# Mutating a minibinder against a bacterial DUF4258 domain-containing protein

Target sequence: MEANEQIRLRISEEIERIMENRGIRREDVQAAIHHGETTGEKFIKRFSGRSLTSFRPGRVTYWVEYSRVDDEYHVHTAYSHRMEMKRGPDG

Starting binder: SDYLPVLVKVPVKDDDEDIEEDVPLLVPKDLGPNDTVVHEVPLIKGLIAFITITLEDGKLRAEQRVLDEDGDEVEVESPSPPNLAGWVRN

Computed backbone of the complex, before any changes:
Amino acid sequence: MEANEQIRLRISEEIERIMENRGIRREDVQAAIHHGETTGEKFIKRFSGRSLTSFRPGRVTYWVEYSRVDDEYHVHTAYSHRMEMKRGPDG
Amino acid sequence: SDYLPVLVKVPVKDDDEDIEEDVPLLVPKDLGPNDTVVHEVPLIKGLIAFITITLEDGKLRAEQRVLDEDGDEVEVESPSPPNLAGWVRN
Repeated sequence: MEANEQIRLRISEEIERIMENRGIRREDVQAAIHHGETTGEKFIKRFSGRSLTSFRPGRVTYWVEYSRVDDEYHVHTAYSHRMEMKRGPDG
Repeated sequence: SDYLPVLVKVPVKDDDEDIEEDVPLLVPKDLGPNDTVVHEVPLIKGLIAFITITLEDGKLRAEQRVLDEDGDEVEVESPSPPNLAGWVRN
């Protein structure tokens, strides 16, 4: 098993339902956390210390708010956003 | 990364409740004054917000349009200007 598949998740029933409604699979969350941990491209919530990372494998951006407890990553929420950009002249 | 994460406070009305959600979005670091970025953000009750971010007078601005599950536009208040409040870059 490779490092991405080694991301152990803890997800409450409430968060699992949110992920299902948003079309976010467990593997999407694992990929996002792996990206944040390996690249350091993550933000820290000022008082809680929770991490927020994003990962855009295609046109969908996955956002995952998580914290690490021992050898598990607790998923506090996850989003999936589509992003489109229009560049102006010379842009 | 070529992107800067920001937070946008999105006012959401659910029946008689005024709710604000902090929505994290990506903005290109090289966003110019003639560029626009649109994020499609699923909300509660099948609503979908289209949050448009632009650069005006050197400041980021956010606007939103919200559609219901039938694709009809719902009247909403303007979101907050994008900012990084509450998060610290790692």

All structures and changes in binding described here are computed predictions, and none has been checked by experiment.

## Step 1: Thr36Ser, Ala49Gly, Leu67Ile, Val88Glu

In the starting binder, our first incumbent, Thr36 and Val88 pair backbones with target Lys86 and Ile44, respectively. Val88 also rests against target Arg46, while Ala49 and Leu67 make no lasting contact.

The calculation is indifferent to these mutations. The backbone hydrogen bonds survive, and Glu88 adds a salt bridge to target Arg46 without net benefit.

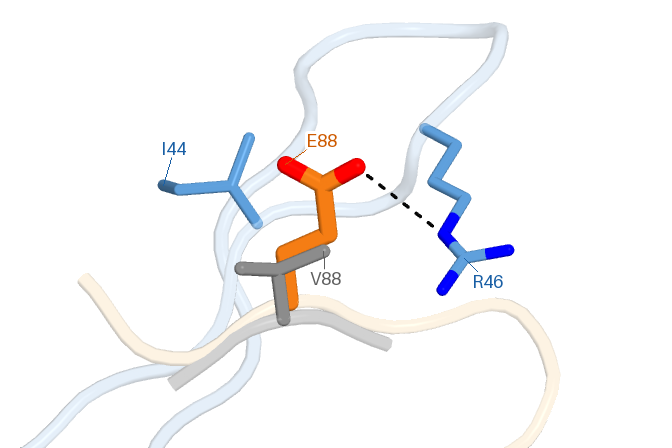
Val88Glu beside target Ile44 and Arg46, with the old side chain gray, the new one orange and target residues blue. Each close-up shows one of several predicted models, with close polar atoms joined by dashes; only those that persist from model to model count as bonds in the text.

## Step 2: Pro24Phe, Pro28Leu, Val38Ala, Glu40Leu

Binder Pro24 lies against target Trp63 and Tyr79, and Pro28 against target Met85. Val38 and Glu40 pair backbones with target Glu84 and Arg82.

This set is strongly disfavored by the calculation, and no reliable complex emerges. Phenylalanine may crowd proline's aromatic niche, though any of the mutations could be responsible.

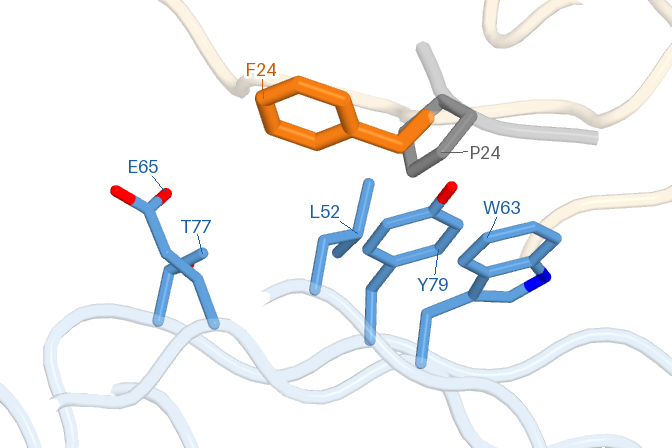
Pro24Phe with target Leu52, Trp63 and Tyr79.

## Step 3: Val88Tyr, Arg89Ile

Binder Val88 contacts target Ile44 and Arg46, and Arg89 leans on target Phe43.

Predicted binding holds level. Tyr88 only grazes target Phe43 and Ile44, Ile89 grazes Phe43, and binder Asn34 picks up target Asp90, perhaps compensating.

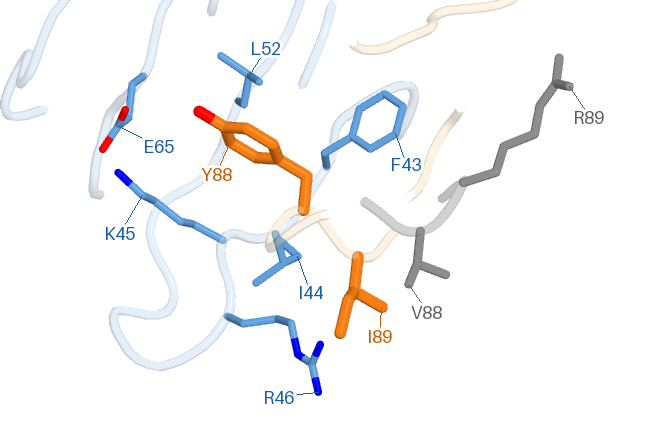
Val88Tyr and Arg89Ile near target Phe43, Ile44 and Arg46, with the old binder superimposed on the new pose.

## Step 4: Asp30Glu

Binder Asp30 holds target Arg87 through a salt bridge and a backbone hydrogen bond.

The longer acid is neither favored nor disfavored. Only the hydrogen bond remains, suggesting that this salt bridge contributes little.

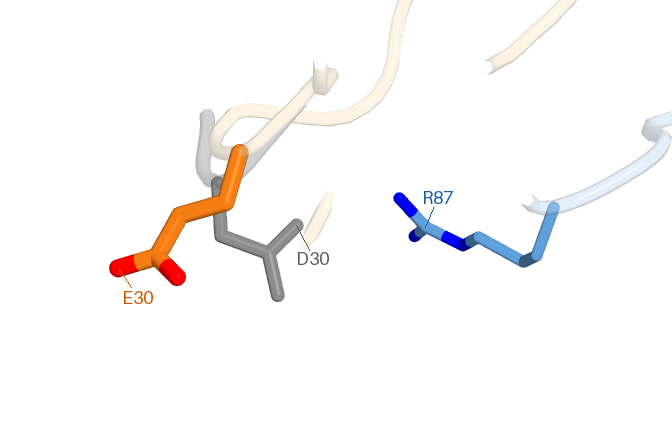
Asp30Glu beside target Arg87.

## Step 5: Val23Ile, Leu26Pro, Asn34Ser, Glu40Asp

Binder Val23 brushes target His81, and Leu26 sits on target Trp63. Asn34 and Glu40 bond to the backbones of target Gly88 and Arg82.

Together the mutations are predicted to diminish binding, leaving the pose uncertain. Proline lacks an amide hydrogen and may distort the strand at position 26, but it is not tested alone.

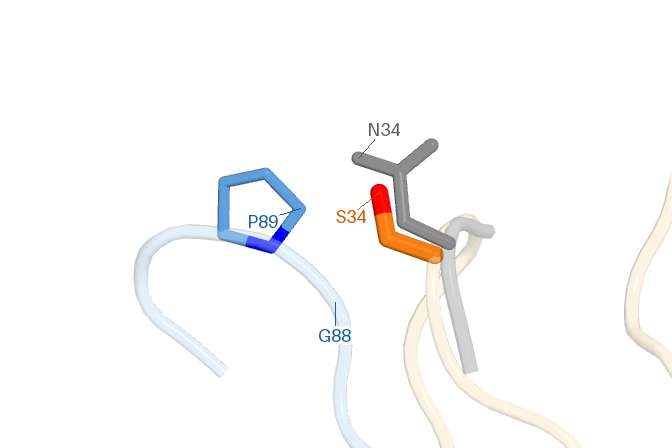
Asn34Ser near target Gly88 and Pro89, with the variant superimposed on the earlier pose.

## Step 6: Tyr3His

The ring of binder Tyr3 rests on target Met83.

The calculation registers no real change. His3 covers the same methionine, so a smaller ring seems sufficient.

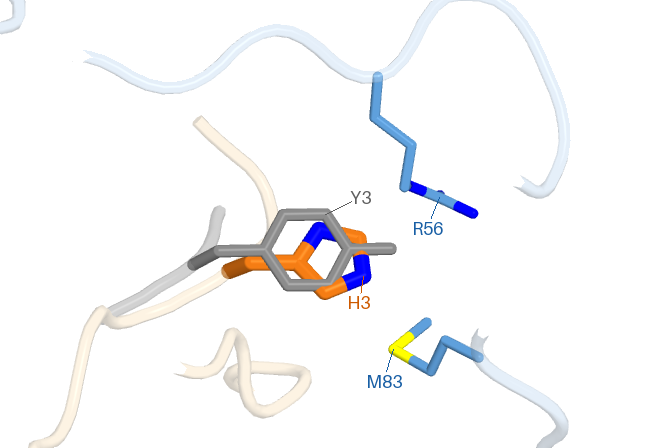
Tyr3His with target Arg56 and Met83.

## Step 7: Tyr3Phe, Val23Ala, Val41Trp, Asn90Leu

Binder Tyr3 touches target Met83, while Val41 and, faintly, Val23 touch target His81. Asn90 hydrogen-bonds to the backbones of target Gly40 and Lys42.

This variant ties with the incumbent in the calculation. Trp41 reaches target Tyr79, and binder His39 bonds to target His81, but Ala23 loses contact. Leu90 trades the bond to target Gly40 for packing on Ile44. Gains and losses may cancel.

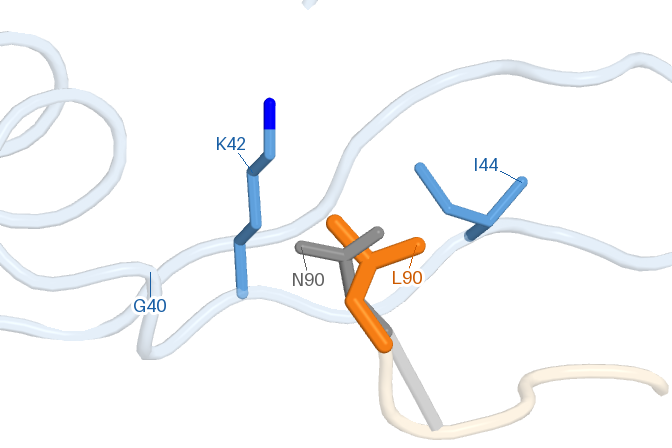
Asn90Leu with target Gly40, Lys42 and Ile44.

## Step 8: Val41Leu

Binder Val41 meets target His81 through packing alone.

Leucine leaves predicted binding essentially unchanged. It packs on the same ring, and binder His39 again bonds to that histidine. Extra hydrophobic bulk apparently offers little here.

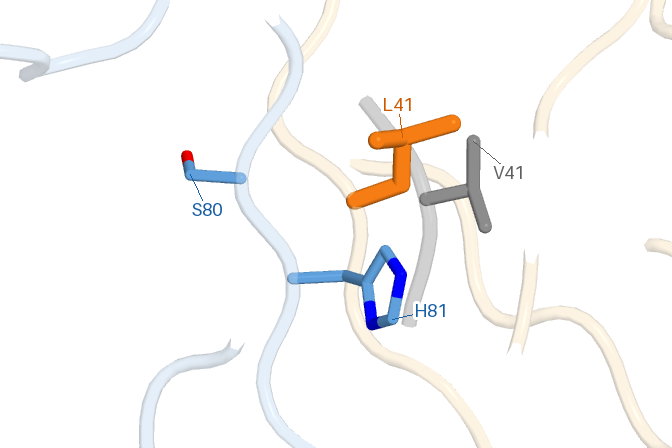
Val41Leu beside target Ser80 and His81.

## Step 9: Leu25Gln, Asp35Leu, Glu40Asp, Asn90Asp

Binder Leu25 skims target Trp63 and His81, and Asp35 forms a salt bridge with target Arg87. Glu40 and Asn90 pair backbones with target Arg82 and Lys42.

Binding is predicted to diminish sharply, with no dependable pose. Removing the charge at 35 is one plausible cause. Another is that aspartate at 90 cannot donate a side-chain hydrogen bond to target Gly40.

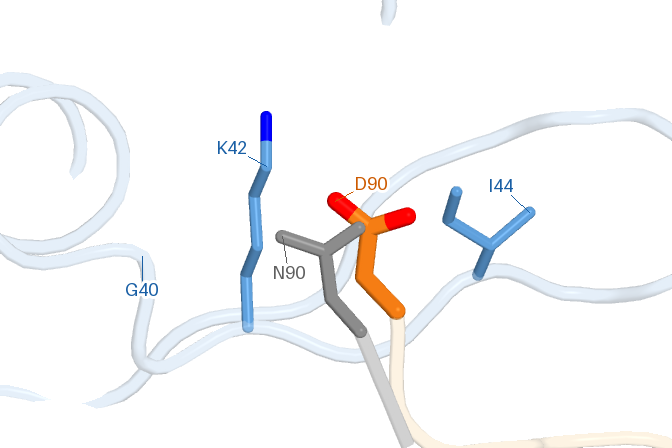
Asn90Asp with target Gly40, Lys42 and Ile44.

## Step 10: Asp35Glu, Val41Ile, Ile44Lys, Glu63Asp

Binder Asp35 engages target Arg87 and Gly88, and Val41 touches target His81. Ile44 and Glu63 have no persistent target partner.

The calculation disfavors the combination and cannot place the binder with confidence. That leaves no contacts to explain the loss.

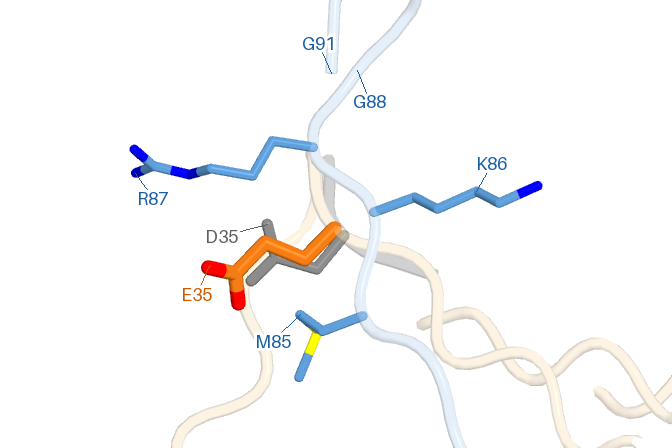
Asp35Glu near target Met85, Arg87 and Gly88.

## Step 11: Pro24Asp, Asp30Thr, Pro42Phe, Asn90Asp

Binder Pro24 contacts target Trp63 and Tyr79, Asp30 holds target Arg87, Pro42 grazes target Ser80 and His81, and Asn90 bonds to target Gly40 and Lys42.

These mutations are predicted to diminish binding, and the pose is again unreliable. Putting a charge against aromatic rings at 24 could be costly, although Asn90Asp also recurs from step 9.

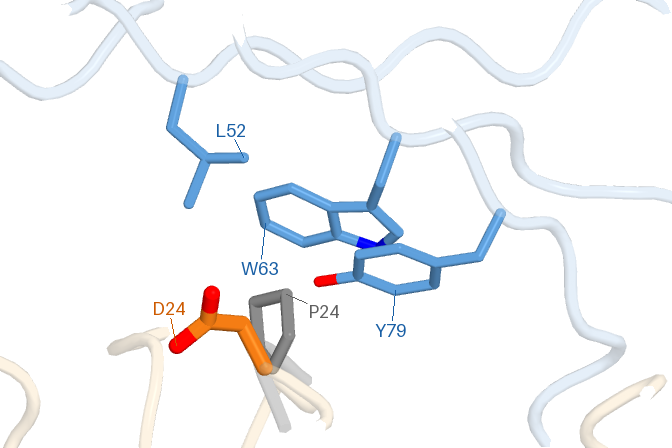
Pro24Asp with target Leu52, Trp63 and Tyr79.

## Step 12: Val41Ser

Binder Val41 offers target His81 only a nonpolar side chain.

Serine is favored by the calculation, and this design becomes the incumbent. Ser41 keeps the packing and adds a hydrogen bond to the histidine. That polar partnership, which leucine could not supply, probably explains the gain.

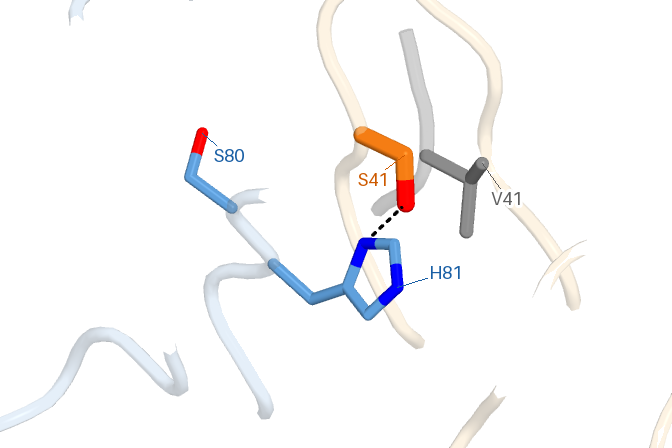
Val41Ser beside target Ser80 and His81.

## Step 13: Thr36Ser

Binder Thr36 pairs its backbone with target Lys86.

The prediction stays flat. Ser36 preserves the pairing, which should not need threonine's methyl group, and binder Leu31 and Asp35 now touch target Met85.

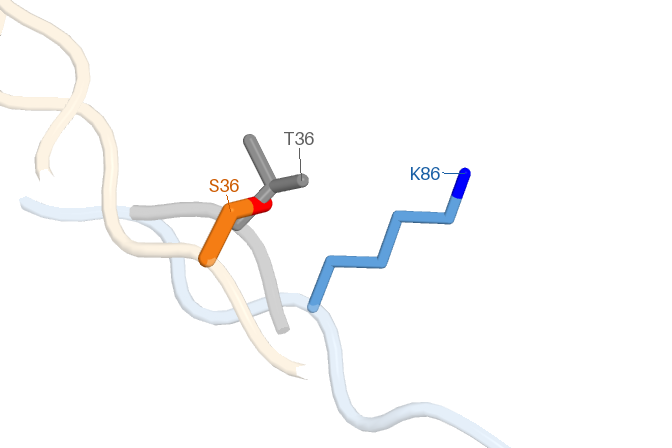
Thr36Ser beside target Lys86.

## Step 14: Asp16Gly, Ser41Val

Binder Asp16 lies in a loop without lasting target contact, while Ser41 hydrogen-bonds to target His81.

The pair is disfavored by the calculation. Val41 packs but cannot make that bond, and binder Leu26 loses touch with target Thr61. This mirrors step 12, though Gly16 may contribute.

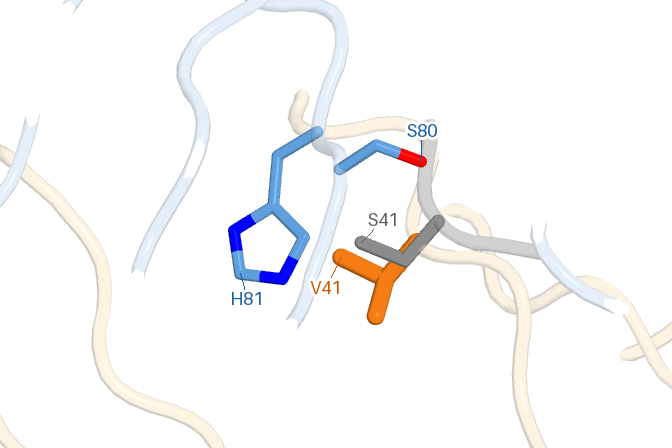
Ser41Val beside target Ser80 and His81.

## Step 15: Ile44Leu, Val88Glu

Binder Ile44 has no regular partner, and Val88 contacts target Ile44 and Arg46.

These mutations are predicted to boost binding, and both enter the incumbent. Leu44 reaches target Ile18, Glu88 forms a salt bridge with target Arg46, and binder Glu21 settles against target Tyr79. The same bridge brought no net gain in step 1, so the leucine or the combination may matter.

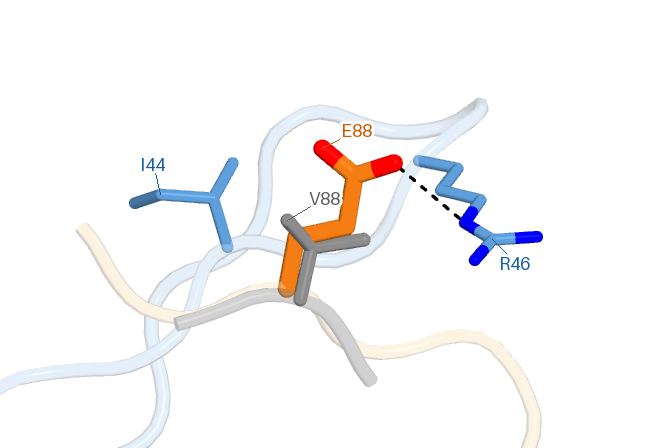
Val88Glu beside target Ile44 and Arg46.

## Step 16: Asp35Glu, His39Tyr, Leu43Val, Ala85Pro

Binder Asp35 engages target Arg87 and Gly88, His39 lies on target Met83, and Leu43 brushes target Arg22. Ala85 makes no lasting contact.

The calculation disfavors this variant. Glu35 keeps the salt bridge but loses the bond to target Gly88, and Tyr39 adds packing on target His81. Despite other new contacts, binder Tyr3, Glu21 and Asp30 lose interactions with target Arg56, Tyr79 and Arg87, respectively. Glutamate, also present in step 10, may be too long for this loop.

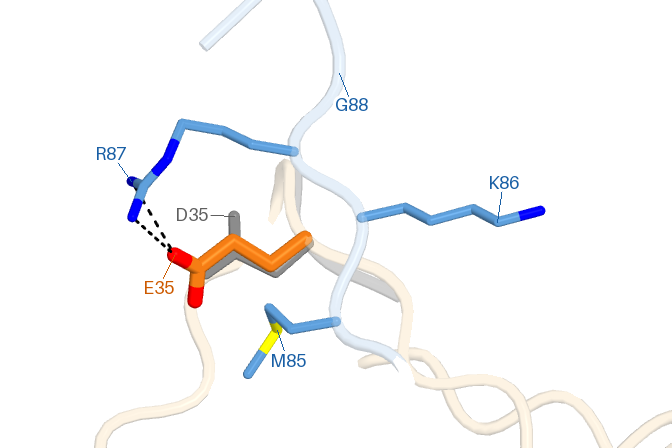
Asp35Glu near target Met85, Arg87 and Gly88.

## Step 17: Thr36Ser, Val38Thr

Binder Thr36 and Val38 pair backbones with target Lys86 and Glu84.

Predicted binding hardly moves. The pairings persist, and binder Asp35 touches target Met85. These positions seem to work mainly through their main chain.

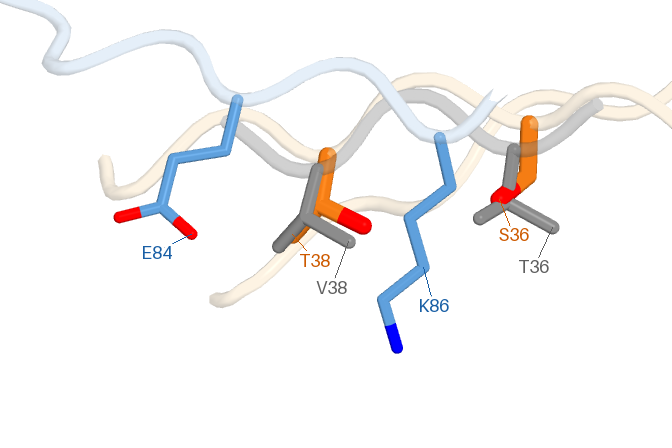
Thr36Ser and Val38Thr opposite target Glu84 and Lys86.

## Step 18: Asp2Leu, Thr36Ser, Val38Thr, Glu88Asp

Binder Asp2 has no stable target contact, Thr36 and Val38 pair with target Lys86 and Glu84, and Glu88 holds target Ile44 and Arg46.

The set is favored by the calculation and passes into the incumbent. The mutated positions keep their contacts, and Leu2 gains none. Elsewhere, binder Ser41 bonds to the backbone of target Ser80, and binder Leu43 engages target Arg22 and Tyr79. Given step 17, Asp2Leu or Glu88Asp probably contributes, but the local contacts do not show how.

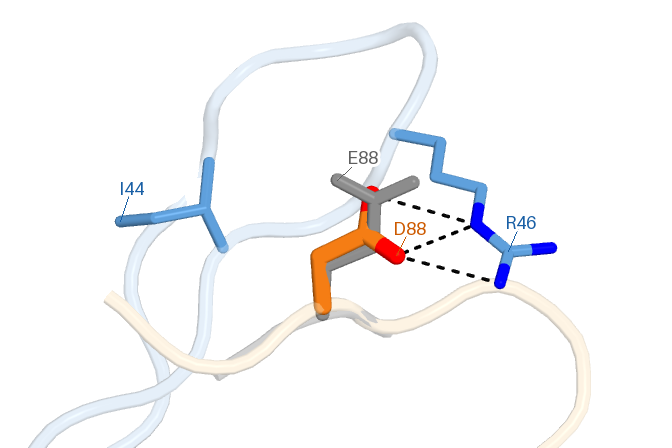
Glu88Asp beside target Ile44 and Arg46.

## Step 19: Leu43Pro, Trp87Phe, Asp88Glu, Arg89Leu

Binder Leu43 contacts target Arg22 and Tyr79, and Trp87 spreads across target Phe43, Ile44, Lys45, Leu52 and Glu65. Asp88 holds target Ile44 and Arg46, while Arg89 leans on target Phe43.

A large drop in binding is predicted. Pro43 loses contact, Phe87 reaches only target Phe43 and Leu52, and Glu88 keeps its salt bridge without the backbone pairing. Leu89 stays on target Phe43, but binder Pro5, Val23 and Ser41 each lose an interaction. Since Glu88 was accommodated earlier, the smaller ring and the proline are likelier causes.

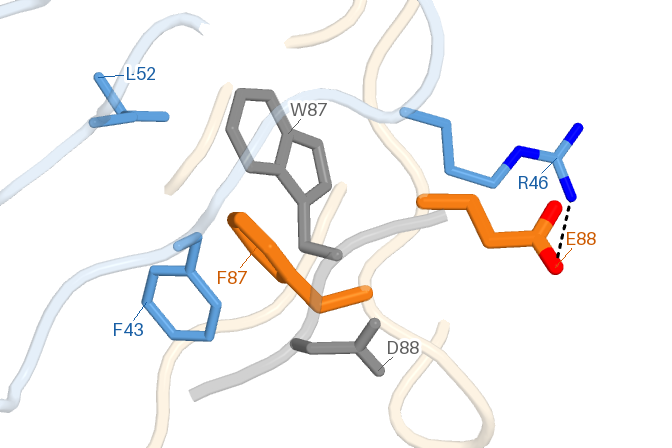
Trp87Phe and Asp88Glu near target Phe43, Arg46 and Leu52, with the old binder superimposed on the new pose.

## What the predictions favor for this target

The best design comes from step 18 and carries Asp2Leu, Thr36Ser, Val38Thr, Val41Ser, Ile44Leu and Val88Asp. Its interface is confidently modelled, and it is predicted to bind far better than the start.

Final binder: SLYLPVLVKVPVKDDDEDIEEDVPLLVPKDLGPNDSVTHESPLLKGLIAFITITLEDGKLRAEQRVLDEDGDEVEVESPSPPNLAGWDRN

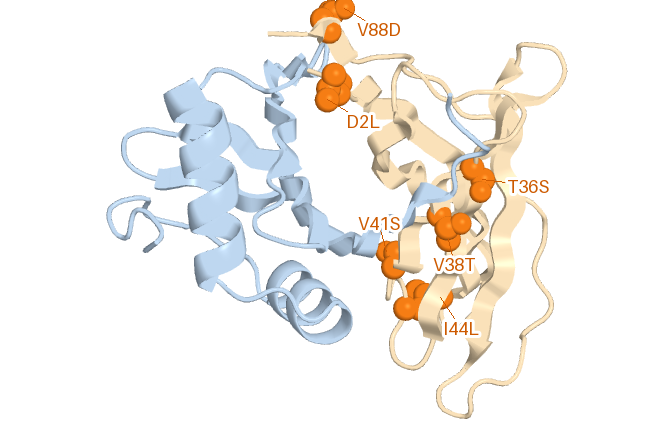
The final complex, with the target pale blue, the binder pale orange and side chains that differ from the start as orange spheres.

The predictions favor backbone pairing along the target's strand edges: binder positions 36, 38 and 40 with target Lys86, Glu84 and Arg82, and positions 86, 88 and 90 with target Arg46, Ile44 and Lys42. Small polar side chains suffice at 36 and 38.

The clearest preference is for serine at binder position 41, hydrogen-bonding to target His81. The favored designs keep binder Pro24 and Leu26 against target Trp63, a broad tryptophan at 87 over target Phe43 and Leu52, and a ring at 3 on target Met83. The best also has leucines at 43 and 44, and aspartates at 35 and 88 facing target Arg87 and Arg46.

The calculations argue against replacing binder Pro24 or Asp35, shrinking Trp87, putting proline at 26 or 43, or placing aspartate at 40 or 90. These warnings are tentative, because each change was tested only alongside other mutations.